# Designing a minibinder for a bacterial PqqD family protein

Target sequence: MPEIDNKFRPISNDNILFKPLSDGAILFEPDSEVVHTLNPSAAYIWIHCDGNHTISDIITLIKKNFSEFELQPKDAVNSIIKEFQALGLVSSE

Starting binder: SAEYDYLIRKFRGGPIGEPFTMDEAKELHPLAKRLHAEWKAEGDPEKADMVKNLKNMVIDAKAILALQ

Here is the predicted structure of the unmutated complex.
């Protein structure tokens, strides 16, 4: 089998400000003046929505580097990125 | 309490909290501050610490909004 097609690489919108906190992070949308709070897992996923990581890459990174905070990495990554898309915070490249 | 449940849902209802504006932050900050003081006075450090973290998140959000 050829490699699995991993063309979807989430990329955060450039205008979103990210502020890490001791227990997660905050995203700020300056145009709408809306704040989103992120738990630690969502914050980690956000920083990898840079257009250079597929969903599978992000799942692998969480399994390797964030496993003590995320018990179901595949489900979490898929769910969180879906929410980011629904909120208009990330897009595909 | 209903007020505590509201704050938890707003900030910890899932991996991504419910979105809020500066006007909502202005309302949420004194609520979180009051609940923190009440639970601290009751001697329940676990509940007080949880509400303190939510209060700090509101303070940080207000600071970010003020810079914009």
């Amino acid at each position: 089998m050829p490699e699995i097609d991993n063309k979807f690489r989430p990329i955060s919108n450039d205008n979103i400000l990210f502020k890490p906190l001791s227990d997660g992070a905050i995203l700020f949308e300056p145009d709408s003046e809306v704040v989103h709070t992120l738990n630690p897992s969502a914050a980690y996923i956000w920083i990898h929505c840079d257009g250079n990581h597929t969903i599978s890459d992000i799942i692998t990174l969480i399994k390797k580097n964030f496993s003590e905070f995320e018990l179901q990495p595949k489900d979490a990554v898929n769910s969180i990125i879906k929410e980011f898309q629904a909120l208009g915070l990330v897009s595909s490249e | 309490s209903a007020e505590y449940d509201y704050l938890i849902r707003k900030f910890r209802g899932g991996p991504i909290g419910e979105p809020f504006t500066m006007d909502e932050a202005k309302e949420l900050h004194p609520l979180a501050k009051r609940l923190h003081a009440e639970w601290k006075a009751e001697g329940d450090p676990e509940k007080a610490d949880m509400v303190k973290n939510l209060k700090n998140m509101v303070i940080d959000a207000k600071a970010i909004l003020a810079l914009q």

All structures and outcomes here come from computation, and none has been checked by experiment.

## Helix 3 and the loop after helix 1

Problem: Assuming the M57T variant were built, would it beat the starting design at binding the target?

Solution: Probably not; they are predicted to be even. In binder helix 3, methionine rests against target L21 and T37. The shorter threonine keeps L21 and trades T37 for I26, apparently a fair exchange. The starting design remains the template, the best design so far, on which each variant is built.

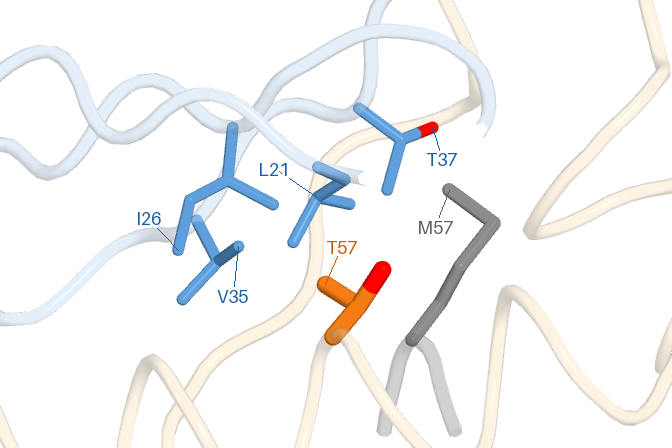
M57T near target L21, I26 and T37, with the old side chain gray, the new one orange and target residues blue. The close-ups each come from a single predicted structure, whose polar contacts are dashed; only those that persist from model to model count as bonds in the text.

Problem: Does I16F+E18Y weaken binding?

Solution: Yes, predicted binding falls sharply, and the template stays. Binder I16 reaches from the loop to target L38, E83 and F84, while E18 only grazes V35. The variant has no reliable placement. A rigid ring may fit poorly where isoleucine sits, but either replacement could be responsible.

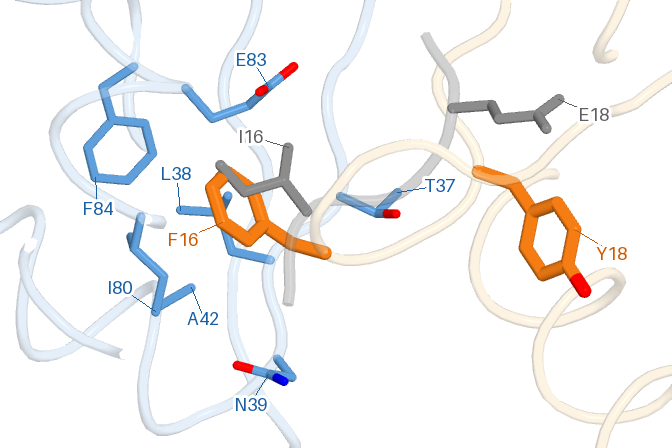
I16F+E18Y with target L38, E83 and F84.

Problem: Does P15W+E18S confer improved recognition of the target?

Solution: No, modelled recognition is far worse, and neither replacement is kept. Binder P15 lies against target I80 and makes a backbone hydrogen bond with N39. The variant cannot be positioned with confidence. Tryptophan may be too bulky here, although the serine's effect cannot be separated out.

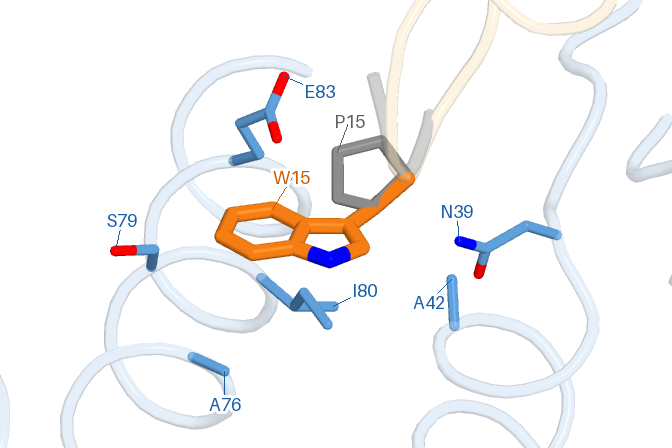
P15W beside target N39, A42 and I80.

Problem: If K10R+P15W were built, would it outdo the template?

Solution: Probably not; it is predicted to fall short and is set aside. K10, in binder helix 1, has no stable contact to lose, yet the binding arrangement again becomes uncertain. Two setbacks sharing P15W cast suspicion on tryptophan, without testing it alone.

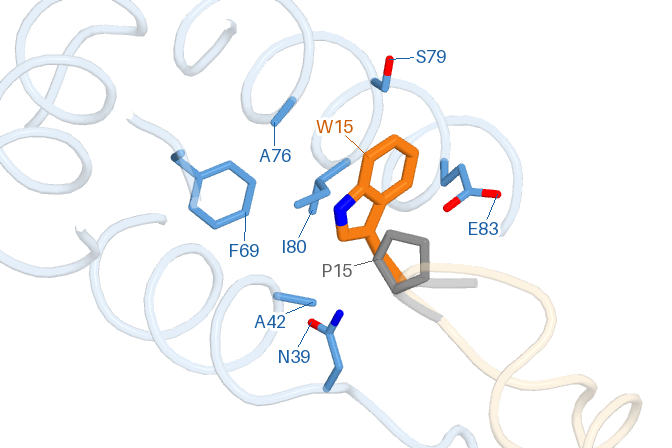
P15W among target N39, F69 and I80.

Problem: Does D60L weaken binding?

Solution: No, it is predicted to strengthen it greatly, and the variant becomes the template. The aspartate in binder helix 3 lies against target L21, whereas leucine settles on I26 and T37. Removing a charge from this largely nonpolar surface probably avoids the cost of stripping water from it.

The whole binder also shifts. Its K10 gains a backbone hydrogen bond to target T37, its M22 meets F28, and its I64 moves from K19 to V35. Binder M57 loses both its contacts.

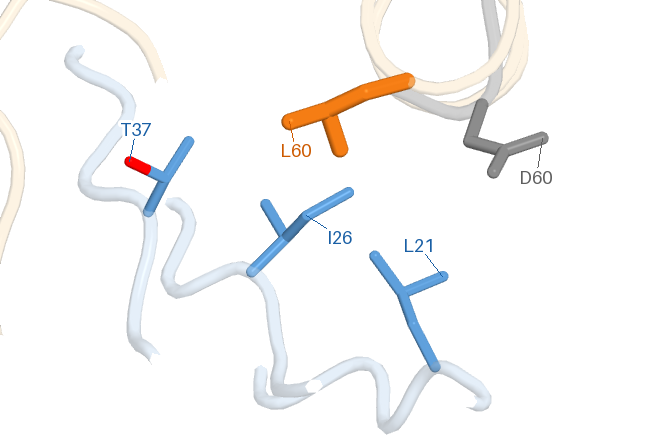
D60L with target L21, I26 and T37, the old binder superimposed on the new pose.

## Along the loop's backbone contacts

Problem: Does G14I+F20D improve recognition of the target?

Solution: No, computed recognition worsens greatly, so the template stands. Binder G14 only brushes target N39, but F20 covers V35 and T37 and pairs its backbone with V35. No dependable complex emerges. Aspartate may put a charge on a greasy patch, or isoleucine may prevent a bend that glycine allows.

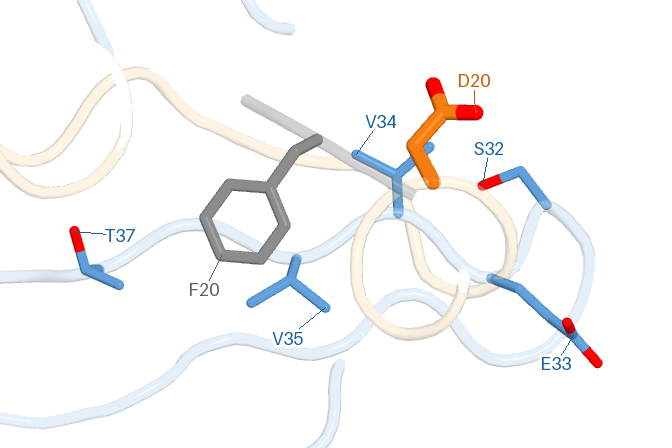
F20D near target V35 and T37, the variant superimposed on the earlier design's pose.

Problem: Would K10S+P15M, once built, beat the template?

Solution: Probably not; predicted binding is level, and the template is unchanged. Binder positions 10 and 15 keep their backbone hydrogen bonds to target T37 and N39. Methionine retains I80 and spreads onto N39, S41, A42 and A76, while binder I16 adds H36 and I80. The extra contact brings no evident net benefit.

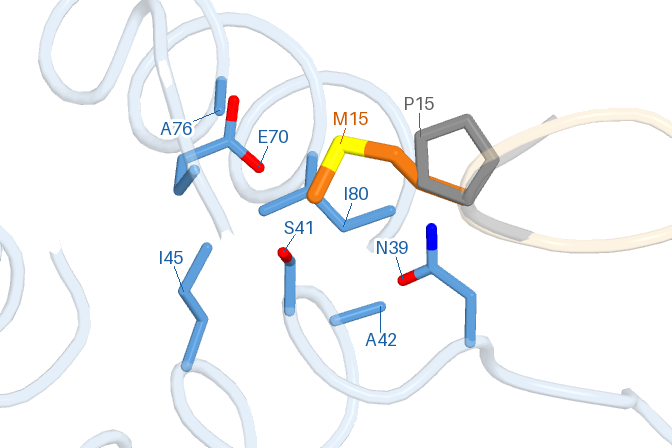
P15M with target N39, S41, A42, A76 and I80.

Problem: Does P19V+F20L weaken binding?

Solution: Yes, heavily in the prediction, and the pair is dropped. Binder P19 leans on target H36, next to the backbone pairing between F20 and target V35. The variant finds no convincing position. Both new residues are nonpolar, so shape or proline's rigidity may matter, but their effects are entangled.

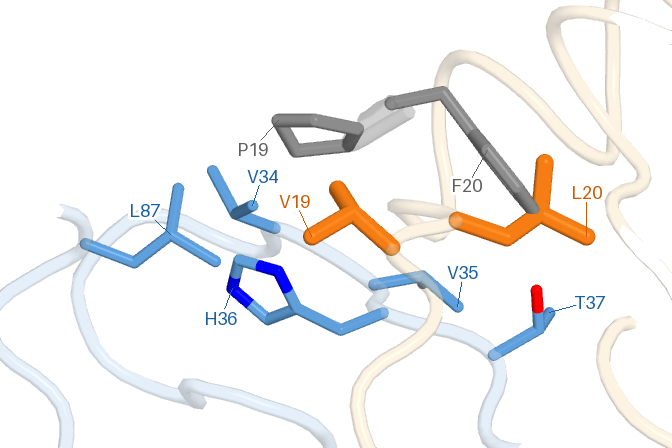
P19V+F20L near target V35, H36 and T37, the variant overlaid on the earlier design's pose.

Problem: Does P15G confer better recognition of the target?

Solution: No; modelled recognition is unaffected, and the template stays. Glycine gives up the contact with target I80 but preserves the backbone bond to N39. Elsewhere, binder P19 gains target L87 and binder L67 leaves K19. With proline, methionine and glycine all tolerated, the backbone seems to do the main work here.

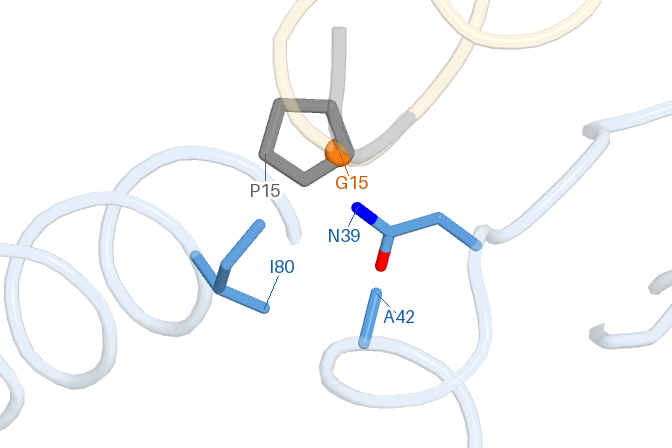
P15G beside target N39, A42 and I80.

## The binder's tail and the target's strands

Problem: Assuming I64V+Q68D were built, would it bind better than the template?

Solution: Probably not; the predictions are about equal, so it is not adopted. In binder helix 3, valine reaches target I26 and V35 just as isoleucine does. Terminal Q68 hardly meets F28 and E33, and aspartate brings a like charge near E33. Any repulsion may be softened by water at this edge.

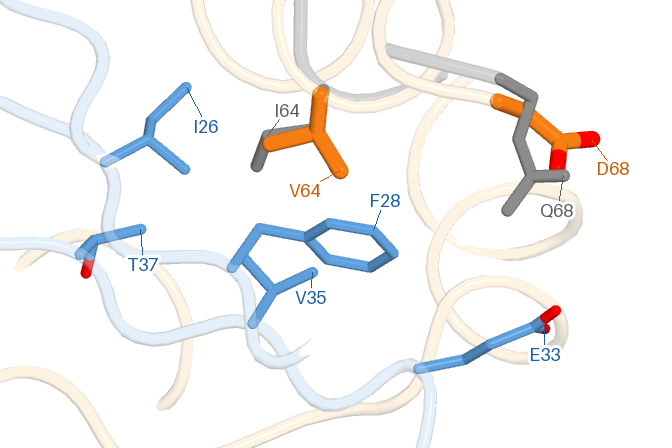
I64V+Q68D with target I26, F28, E33 and V35.

Problem: Does T21Y weaken binding?

Solution: No, predicted binding looks unaffected, and the template remains. Threonine in the binder loop skims target E33 and V34, while tyrosine lies against V34. Binder D23 also ends up near the similarly charged target E33, which may offset the added contact.

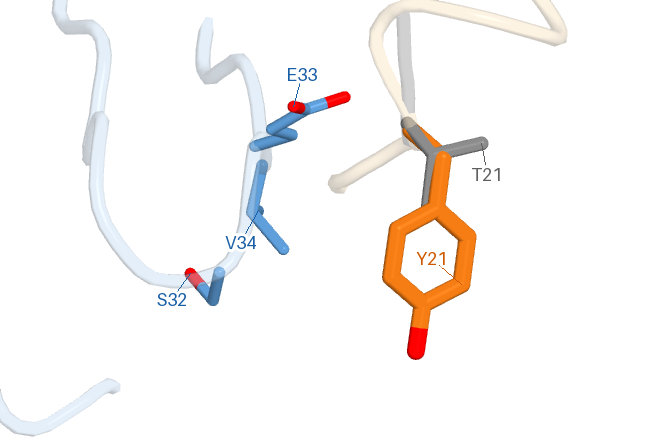
T21Y next to target E33 and V34.

Problem: Does F20I improve recognition of the target?

Solution: No; computed recognition is much the same, and F20 is retained. Isoleucine keeps the backbone bond to target V35 but loses the ring's packing on V35 and T37. Binder K10 loses its bond to T37, while M22 gains contact with E33. The aromatic ring therefore seems dispensable when the backbone pairing survives.

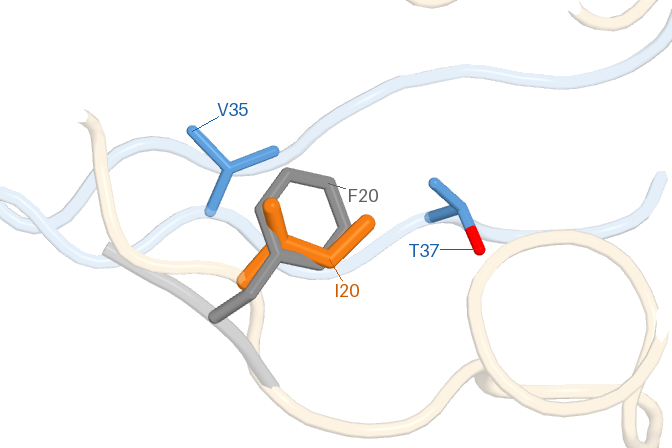
F20I beside target V35 and T37.

Problem: Would a G14Q+P19N variant surpass the template?

Solution: Probably not; it is expected to bind less well and is discarded. Binder position 14 still only brushes target N39, and asparagine 19 keeps H36 while adding V34. These contacts do not explain the decline. Losing glycine's freedom or proline's constraint could disturb the loop's shape.

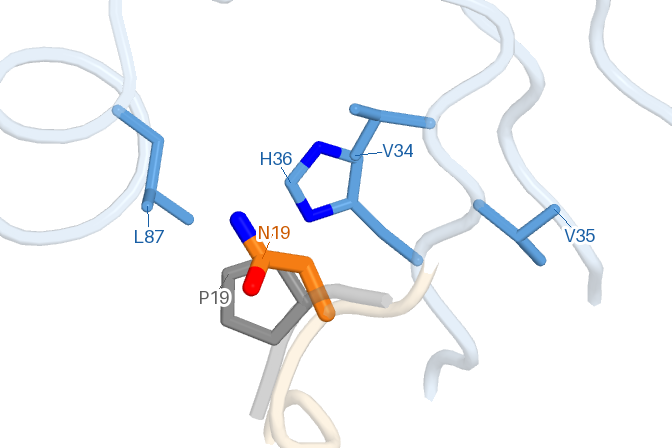
P19N with target V34 and H36.

## The binder's helices and adjoining loop

Problem: Does N56R+A63E weaken binding?

Solution: No, it strengthens predicted binding, and this variant becomes the template. In binder helix 3, N56 has no lasting contact, while arginine just reaches the oppositely charged target D23. A63 grazes target I26, whereas the longer glutamate rests on L21. Binder M22 gains E33, though L60 leaves I26 and L67 leaves K19. Charge attraction and longer reach may both help, but neither replacement is tested alone.

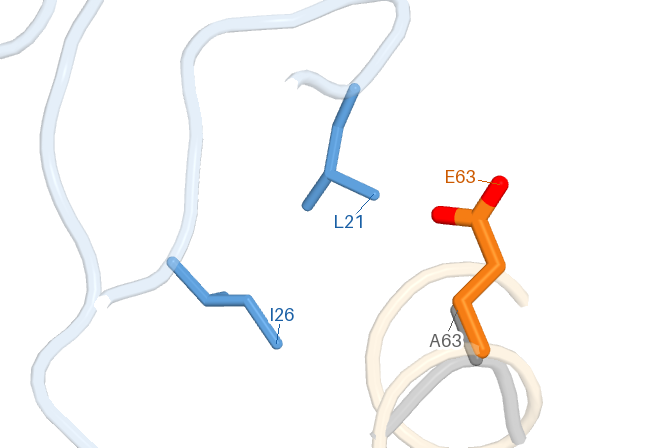
A63E near target L21 and I26.

Problem: Does A2M+P15G confer improved recognition of the target?

Solution: Yes, modelled recognition improves, and both replacements enter the template. Position 2 in binder helix 1 has no steady contact either way. Glycine 15 again gives up target I80 and keeps its bond to N39. Binder G13 and G17 gain backbone hydrogen bonds to N39 and T37, respectively, and F11 meets T37. Binder R12 loses its salt bridge with target D23, and L67 leaves F28.

A more flexible loop may settle closer to the target. However, P15G alone makes no difference on the earlier template, so it cannot take sole credit.

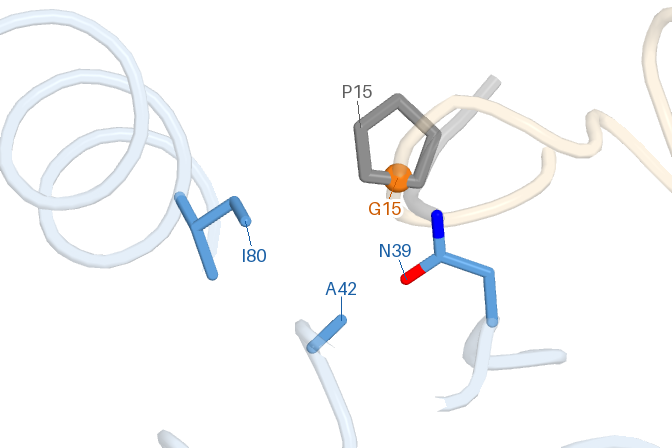
P15G with target N39, A42 and I80.

Problem: If K10P+M22E were made, would it beat the template?

Solution: Probably not; it is predicted to fall far short, and the template holds. Proline 10 keeps the backbone bond to target T37 and packs against it. In binder helix 2, glutamate 22 keeps its backbone bond to target E33 but loses methionine's contacts with F28 and V35. Both it and binder D23 now sit near the negative E33.

The new contacts of binder F11, G13 and G17 vanish, although L60 regains target I26 and T37. Lost nonpolar packing and charge repulsion are plausible causes, but proline could also distort helix 1.

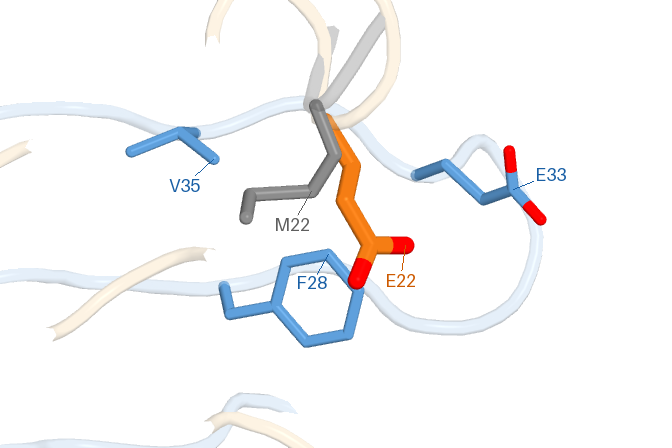
M22E among target F28, E33 and V35.

## What the target wants from a binder

The best design carries A2M+P15G+N56R+D60L+A63E and is predicted to bind far better than the start, with a confidently modelled interface.

Final binder: SMEYDYLIRKFRGGGIGEPFTMDEAKELHPLAKRLHAEWKAEGDPEKADMVKNLKRMVILAKEILALQ

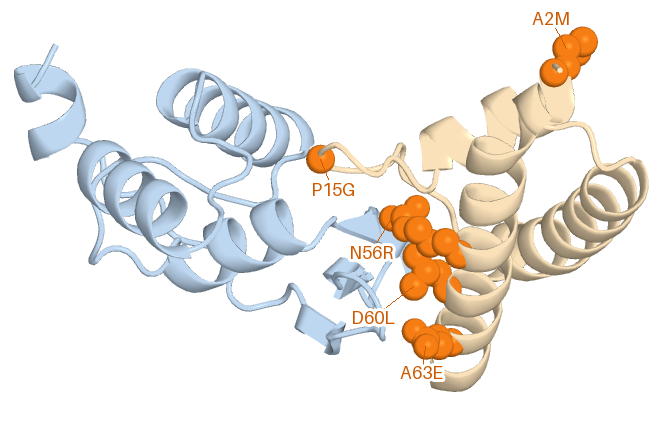
The final complex, with the target pale blue, the binder pale orange and side chains that differ from the start as orange spheres.

The predictions favor a loop that runs along the target through backbone hydrogen bonds: binder G13 and G15 to target N39, G17 to T37, F20 to V35, and M22 to E33. Position 15 accepts glycine, proline or methionine, and position 20 accepts phenylalanine or isoleucine.

They also favor nonpolar side chains over the target's hydrophobic patches. Binder I16 meets target L38, I80 and F84, M22 covers F28 and V35, and I64 lies on L21, I26 and V35, with valine also tolerated there. Leucine in place of aspartate at position 60 is the one clear gain from a single replacement, and in the final model it sits by target L21 and D23.

Polar partners complete that model. Binder R56 forms a salt bridge with target D23, R12 forms one with E83, and E63 hydrogen-bonds to S22.

The predictions argue against acidic residues at binder positions 20, 22 and 60, large rings at 15 and 16, and replacing G14 or P19. Except for position 60, these warnings rest on paired replacements and are less certain. Extra contact alone, as with T21Y, does not ensure better predicted binding.